# Minibinder substitutions against an HxlR-like helix-turn-helix protein

The target was an archaeal HxlR-like helix-turn-helix protein.

Target sequence: MSVPAKRKVLSPQEYCPIRQTLSLLGKRWTILIIKEIYFSSHKKLAFNELRKKLGSASAKVLSERLKEMIDAGIIKRKAVNSEQKRVYYSLTPKGDDACHIIDEMKKYGLKWGGKETFDCDKVDCEFCINYSPKEVK

Starting minibinder: NAILAYLARPRAARFAREMEREYGEDFVRDAIENAEEVGRQGYSPRDAFKIIMAPLEDDYPDFFASLDDQ

In silico complex, binder last:
Amino acid sequence: MSVPAKRKVLSPQEYCPIRQTLSLLGKRWTILIIKEIYFSSHKKLAFNELRKKLGSASAKVLSERLKEMIDAGIIKRKAVNSEQKRVYYSLTPKGDDACHIIDEMKKYGLKWGGKETFDCDKVDCEFCINYSPKEVK
Amino acid sequence: NAILAYLARPRAARFAREMEREYGEDFVRDAIENAEEVGRQGYSPRDAFKIIMAPLEDDYPDFFASLDDQ
Repeated sequence: MSVPAKRKVLSPQEYCPIRQTLSLLGKRWTILIIKEIYFSSHKKLAFNELRKKLGSASAKVLSERLKEMIDAGIIKRKAVNSEQKRVYYSLTPKGDDACHIIDEMKKYGLKWGGKETFDCDKVDCEFCINYSPKEVK
Repeated sequence: NAILAYLARPRAARFAREMEREYGEDFVRDAIENAEEVGRQGYSPRDAFKIIMAPLEDDYPDFFASLDDQ
């Protein structure tokens, strides 16, 4: 059985799955964007909904990150068929798989970040007390 | 408003009308507001708008290609 002809031979440092994963998932906002989409009520969020959920992401950085994530196949743009379509971002199967990493990051944070600070063991992140904005209209 | 002035140019105006027809007035208004934020960071109106619209690039390749020619 032959190896695909176009596979590049890589050095040990280049051939590190963790390093490859971090090339995008390790960029600011990437993991949090996946988290917010995954825990949203309808598994999709629009640009300004993401801005609100992230709190401090500039429009430029968020737009650049979304483009990179689309190009990497982690999220997809979704148009909802209605009188006026809305642009939403949702997870692909590749993006959905990153939620296992997010689960482990949450467990790590709960273990080492002080349980008295976080009370999200039993609350979906959609209703997170420590992240939810103040109640408004 | 520098973003609105850019969007008055023929190709940009055509693209903005297409976006409004496809995604509604709220989408275009939000894109303009986000592009204005980017412009305040020192980007030209063209580049600011291109940055904000980049996630849609694959659906509008002719428009984005025209930006590279200018």

All structures and outcomes here were computed predictions, not laboratory measurements.

## Glu37Asp

The modelled interface deteriorated with Glu37Asp. On the binder's third helix, Glu37 had formed a salt bridge with target Arg51 and a hydrogen bond to the backbone of target Ala59. Aspartate kept the salt bridge but lost the hydrogen bond, probably because it is one methylene shorter. The starting sequence remained the working design.

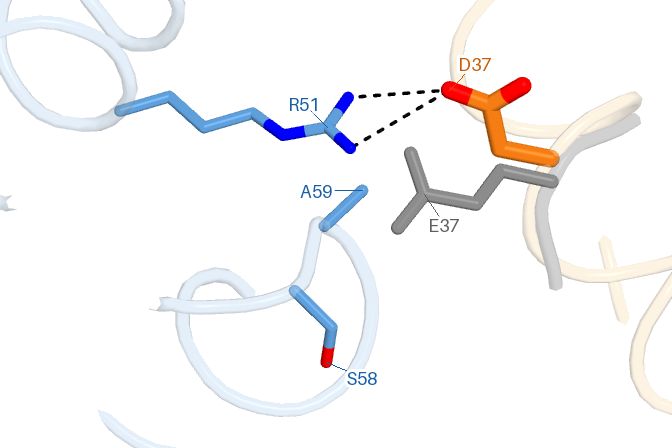
Glu37Asp near target Arg51, Ser58 and Ala59, with the old side chain in gray, the new one in orange and target residues in blue. Only one of the repeated predictions is pictured each time, with dashes for its possible hydrogen bonds; some don't hold up in repeat predictions, and the text doesn't count them.

## Asn1Ser + Gln41Glu

The Asn1Ser + Gln41Glu candidate outperformed the starting design in silico and became the working design. Neither residue at the binder's N-terminus engaged the target consistently, and position 41, in helix 3, only grazed target Ser58 and Lys60 before and after. A negative charge near Lys60 may have helped, but the contacts did not explain the gain, and neither substitution was tested alone.

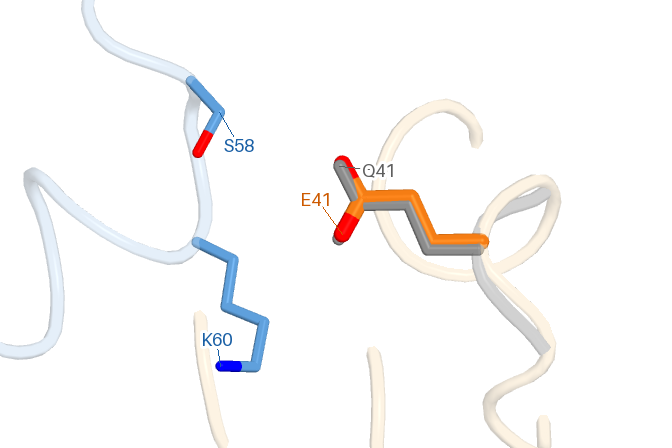
Gln41Glu beside target Ser58 and Lys60.

## Arg21Glu + Asn34Ser

With Arg21Glu + Asn34Ser, the modelled interface deteriorated sharply. Asn34, in binder helix 3, had rested against target Phe47 and Ala59 while hydrogen-bonding to Asn48 and Arg51. The smaller serine made neither bond and only skimmed the surface. In binder helix 2, Glu21 brushed target Lys85, where arginine had shown no persistent contact. Losing the asparagine's network was the likelier cause, though the pairing left that unproven.

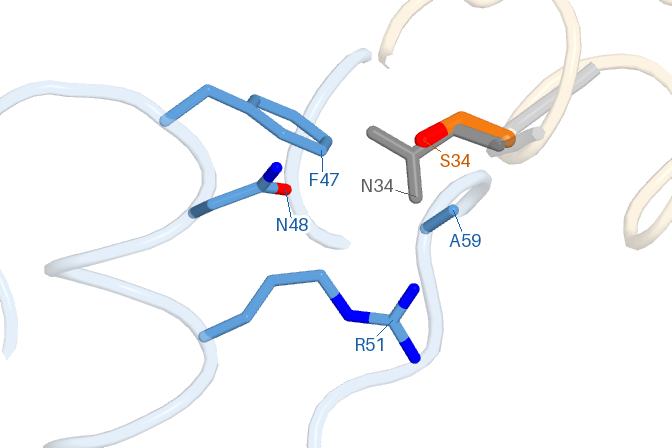
Asn34Ser among target Phe47, Asn48, Arg51 and Ala59.

## Leu56Lys

Leu56Lys underperformed the working design by a wide margin. Leu56, in binder helix 4, had lain against Arg77 and Val87 on the target's strands. The lysine candidate could not be placed reliably on the target, so its contacts were unknown. A positive charge plausibly suited neither the nonpolar valine nor the like-charged arginine.

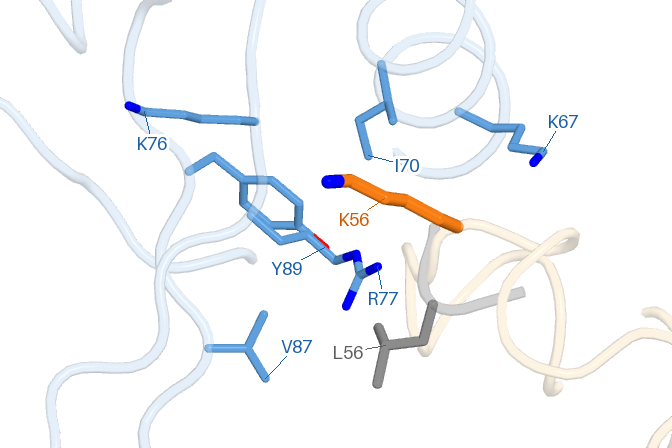
Leu56Lys laid onto the earlier design's pose, with target Lys67, Ile70, Lys76, Arg77, Val87 and Tyr89.

## Asp30Tyr + Ala54Val

Asp30Tyr + Ala54Val also fell far behind in silico. Asp30, in binder helix 3, had hydrogen-bonded to target Asn48, and Ala54, in helix 4, had touched target Lys67. No trustworthy binding mode emerged for the candidate. Tyrosine's bulk or valine's weaker preference for helices could have been responsible, but their effects could not be separated.

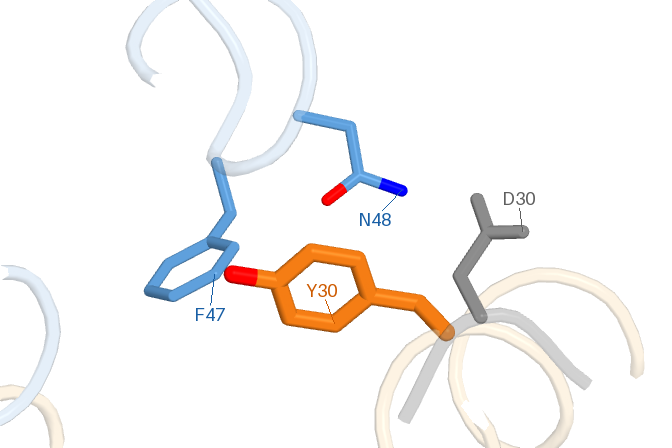
Asp30Tyr laid onto the earlier design's pose, beside target Phe47 and Asn48.

## Leu56Tyr

The modelled interface became much poorer with Leu56Tyr. Tyrosine retained leucine's contacts with target Arg77 and Val87 and added a hydrogen bond to target Tyr89, while binder Pro55 lost its packing against that same Tyr89. Accommodating the polar hydroxyl may have cost more than the new bond returned.

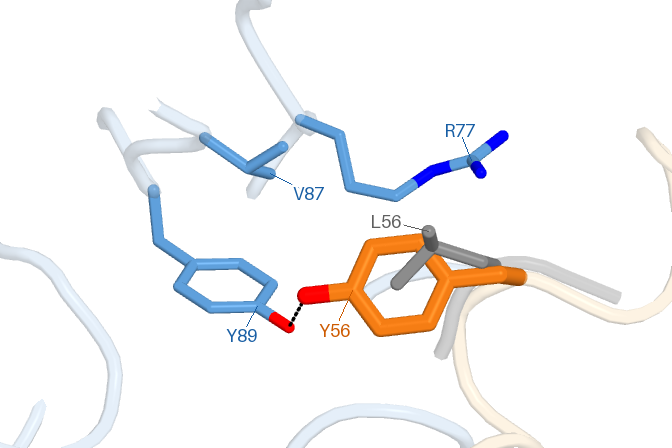
Leu56Tyr with target Arg77, Val87 and Tyr89.

## Leu56Arg

Leu56Arg underperformed heavily in silico. Leucine's fit against target Arg77 and Val87 gave way to a complex too uncertain to interpret. Together with the lysine result, this suggested that the site tolerated positive charge poorly, even on a long, flexible side chain.

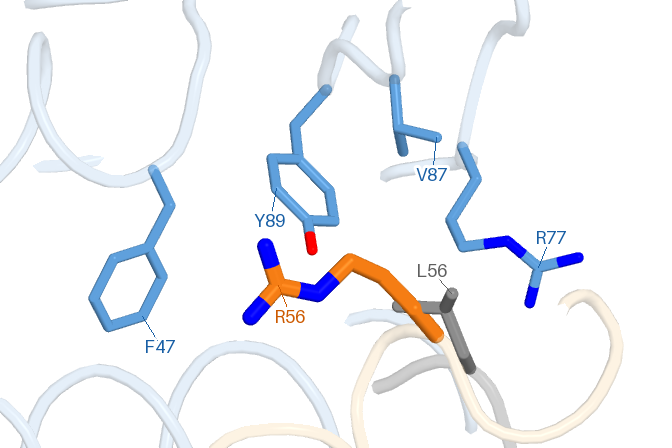
Leu56Arg with target Phe47, Arg77, Val87 and Tyr89.

## Ile52Met

Ile52Met left the modelled interface worse. In binder helix 4, Ile52 had sat against target Ala59, with a backbone hydrogen bond to target Ser63. Methionine touched both and reached target Phe47 as well, but the hydrogen bond disappeared. The longer, more flexible side chain may have shifted the backbone, and its wider reach did not compensate.

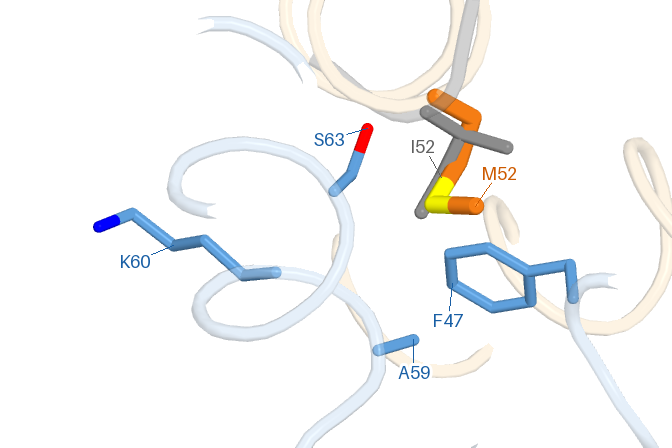
Ile52Met among target Phe47, Ala59, Lys60 and Ser63.

## Tyr23Gln + Asp59Thr

A large deterioration of the modelled interface followed Tyr23Gln + Asp59Thr. In binder helix 2, glutamine still contacted target Val87, as tyrosine had. In helix 4, threonine replaced Asp59's salt bridge to target Arg77 with a hydrogen bond, and neighbouring binder Asp58 lost its salt bridge to target Lys67. Weaker charge pairing offered one explanation, although removing the aromatic ring could also have mattered.

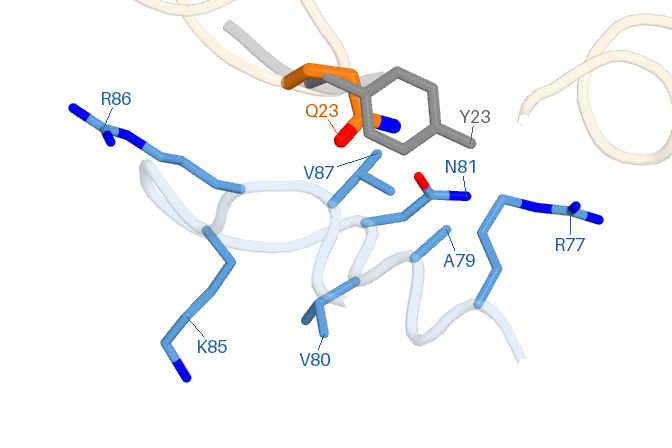
Tyr23Gln with target Arg77, Ala79, Val80, Asn81, Lys85, Arg86 and Val87.

## Leu56Ile

Leu56Ile underperformed the working design, though less severely than the earlier substitutions there. Isoleucine stayed against target Arg77 but no longer reached Val87, and binder Glu57 lost its salt bridge to target Lys67. Nonpolar character alone appeared insufficient: branching close to the backbone probably gave the wrong shape to span both strand residues.

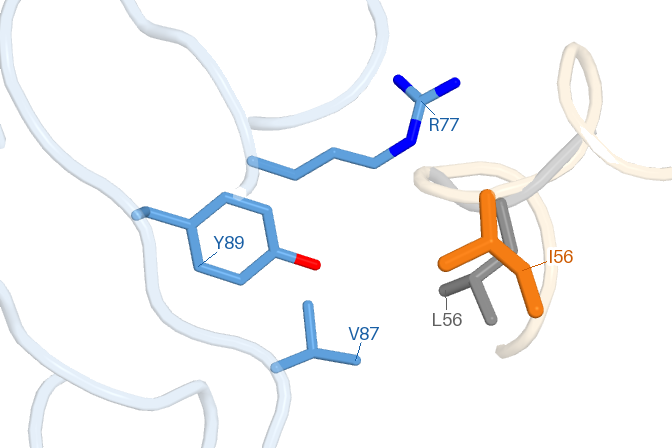
Leu56Ile beside target Arg77, Val87 and Tyr89.

## Leu56Phe

The modelled interface improved with Leu56Phe, which was carried into the working design. Like leucine, phenylalanine contacted target Arg77 and Val87, although binder Pro55 no longer nestled against target Ser63. The flat ring may have covered the valine more fully while lying favorably along the arginine. Since phenylalanine is tyrosine without its hydroxyl, the comparison pointed to that group, rather than ring size, as tyrosine's liability.

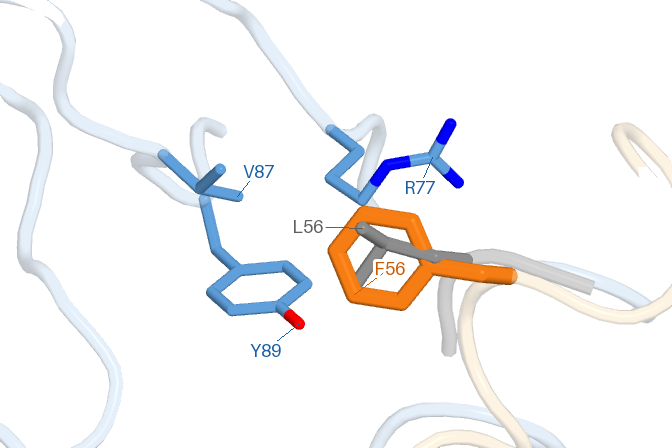
Leu56Phe with target Arg77, Val87 and Tyr89.

## Asp59Tyr

Asp59Tyr fared far worse in silico than the new working design. Tyrosine leaned against target Arg77 but could not reproduce aspartate's salt bridge, and binder Glu57 lost its packing with target Lys67. Both candidates that neutralized binder position 59 had now done badly, suggesting that Arg77 needed an acidic partner there.

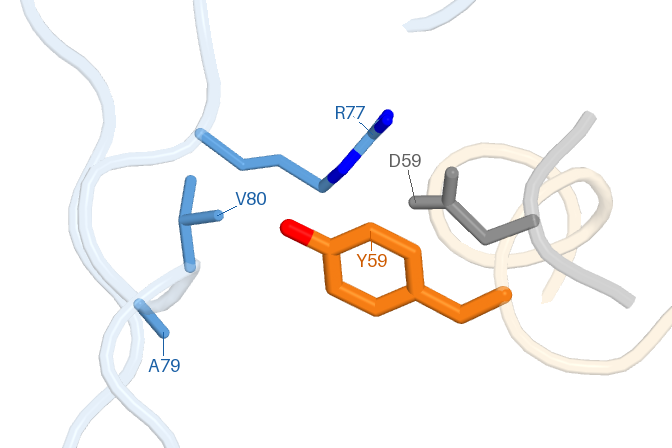
Asp59Tyr near target Arg77, Ala79 and Val80.

## Glu37Pro + Phe56Arg

The modelled interface deteriorated greatly under Glu37Pro + Phe56Arg, and the binder's placement became unreliable. The pair removed the glutamate that held target Arg51 and Ala59, along with the ring against target Arg77 and Val87. Proline tends to disrupt helices, and arginine at position 56 had already done badly alone, so either could have sufficed.

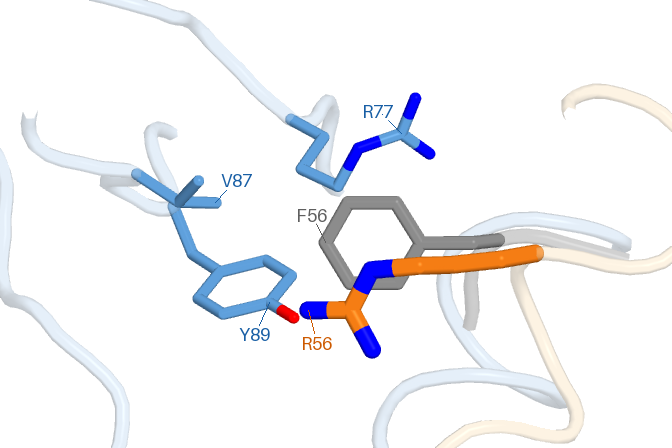
Phe56Arg laid onto the earlier design's pose, with target Arg77, Val87 and Tyr89.

## Val38Ala

Val38Ala underperformed in silico. From binder helix 3, valine had pressed against target Lys60, whereas alanine made no lasting contact. Lysine's hydrocarbon stem offers a nonpolar surface, which a single methyl group was probably too short to reach.

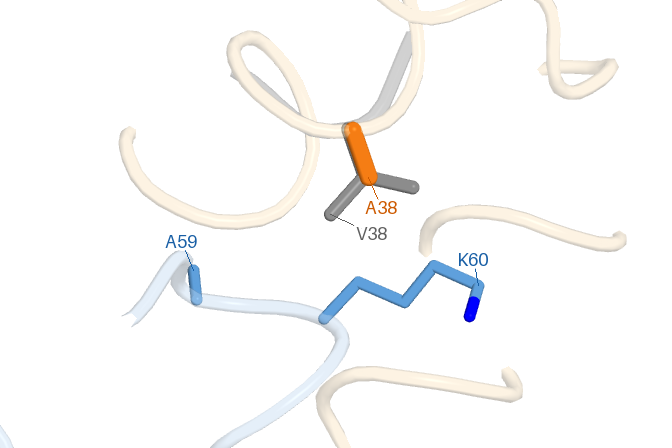
Val38Ala beside target Ala59 and Lys60.

## Ala54Leu

Ala54Leu outperformed the working design in silico and was kept. Alanine had touched only target Lys67, while leucine also reached Glu64, one turn away on the same target helix. Covering the stems of both side chains plausibly outweighed the loss of a backbone hydrogen bond between binder Arg21 and target Lys85. Leucine also suits helices better than valine, whose own effect at this position remained unresolved.

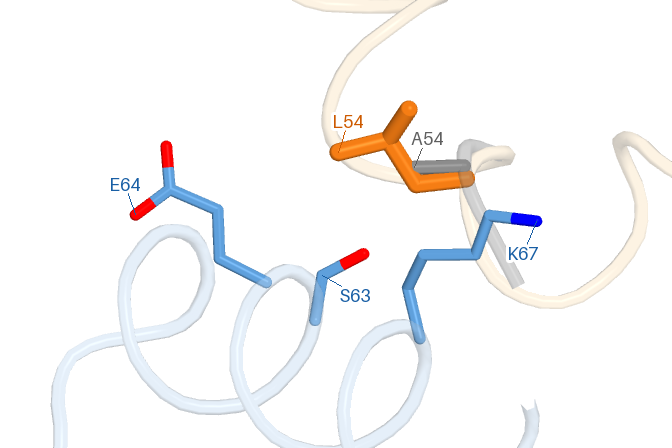
Ala54Leu with target Ser63, Glu64 and Lys67.

## Asp58Ser

The modelled interface was essentially unchanged by Asp58Ser, and the working design kept its aspartate. In binder helix 4, Asp58 had formed a salt bridge with target Lys67 while sitting near the like-charged target Asp71. Serine engaged neither, and the backbone hydrogen bond between binder Arg21 and target Lys85 returned. The lost attraction and the relieved repulsion may have roughly cancelled.

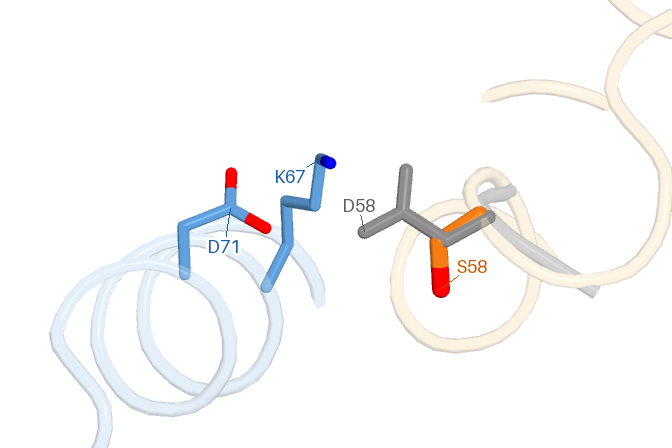
Asp58Ser near target Lys67 and Asp71.

## The final design

The best design carried Asn1Ser + Gln41Glu + Ala54Leu + Leu56Phe. It far outperformed the starting design in silico, and its interface was predicted with confidence.

Final sequence: SAILAYLARPRAARFAREMEREYGEDFVRDAIENAEEVGREGYSPRDAFKIIMLPFEDDYPDFFASLDDQ

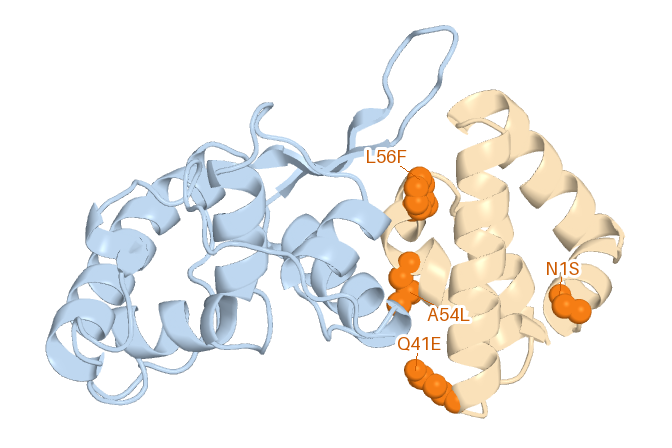
The final complex, with the target in pale blue, the binder in pale orange and side chains that differ from the start as orange spheres.

## What the predictions favored

Binder helices 3 and 4 carried most of the modelled interface. On helix 3, the predictions favored a glutamate at 37, long enough to reach both target Arg51 and the Ala59 backbone, and valine over alanine at 38, against target Lys60. Asn34 hydrogen-bonded to target Asn48 and Arg51, though its importance, like the benefit of Glu41, was suggested only by a paired substitution.

On helix 4, they favored isoleucine at 52 by target Ala59 and Ser63, leucine at 54 across target Glu64 and Lys67, phenylalanine at 56 over target Arg77 and Val87, and aspartate at 59 paired with Arg77. The acid at 58 appeared dispensable.

The changes to avoid were positive charge, a ring hydroxyl or branching near the backbone at 56, shorter side chains at 37 and 38, methionine at 52, and loss of the charge at 59. Overall, the predictions favored well-fitted nonpolar groups along the target's long, charged side chains, with acids placed to meet Arg51 and Arg77.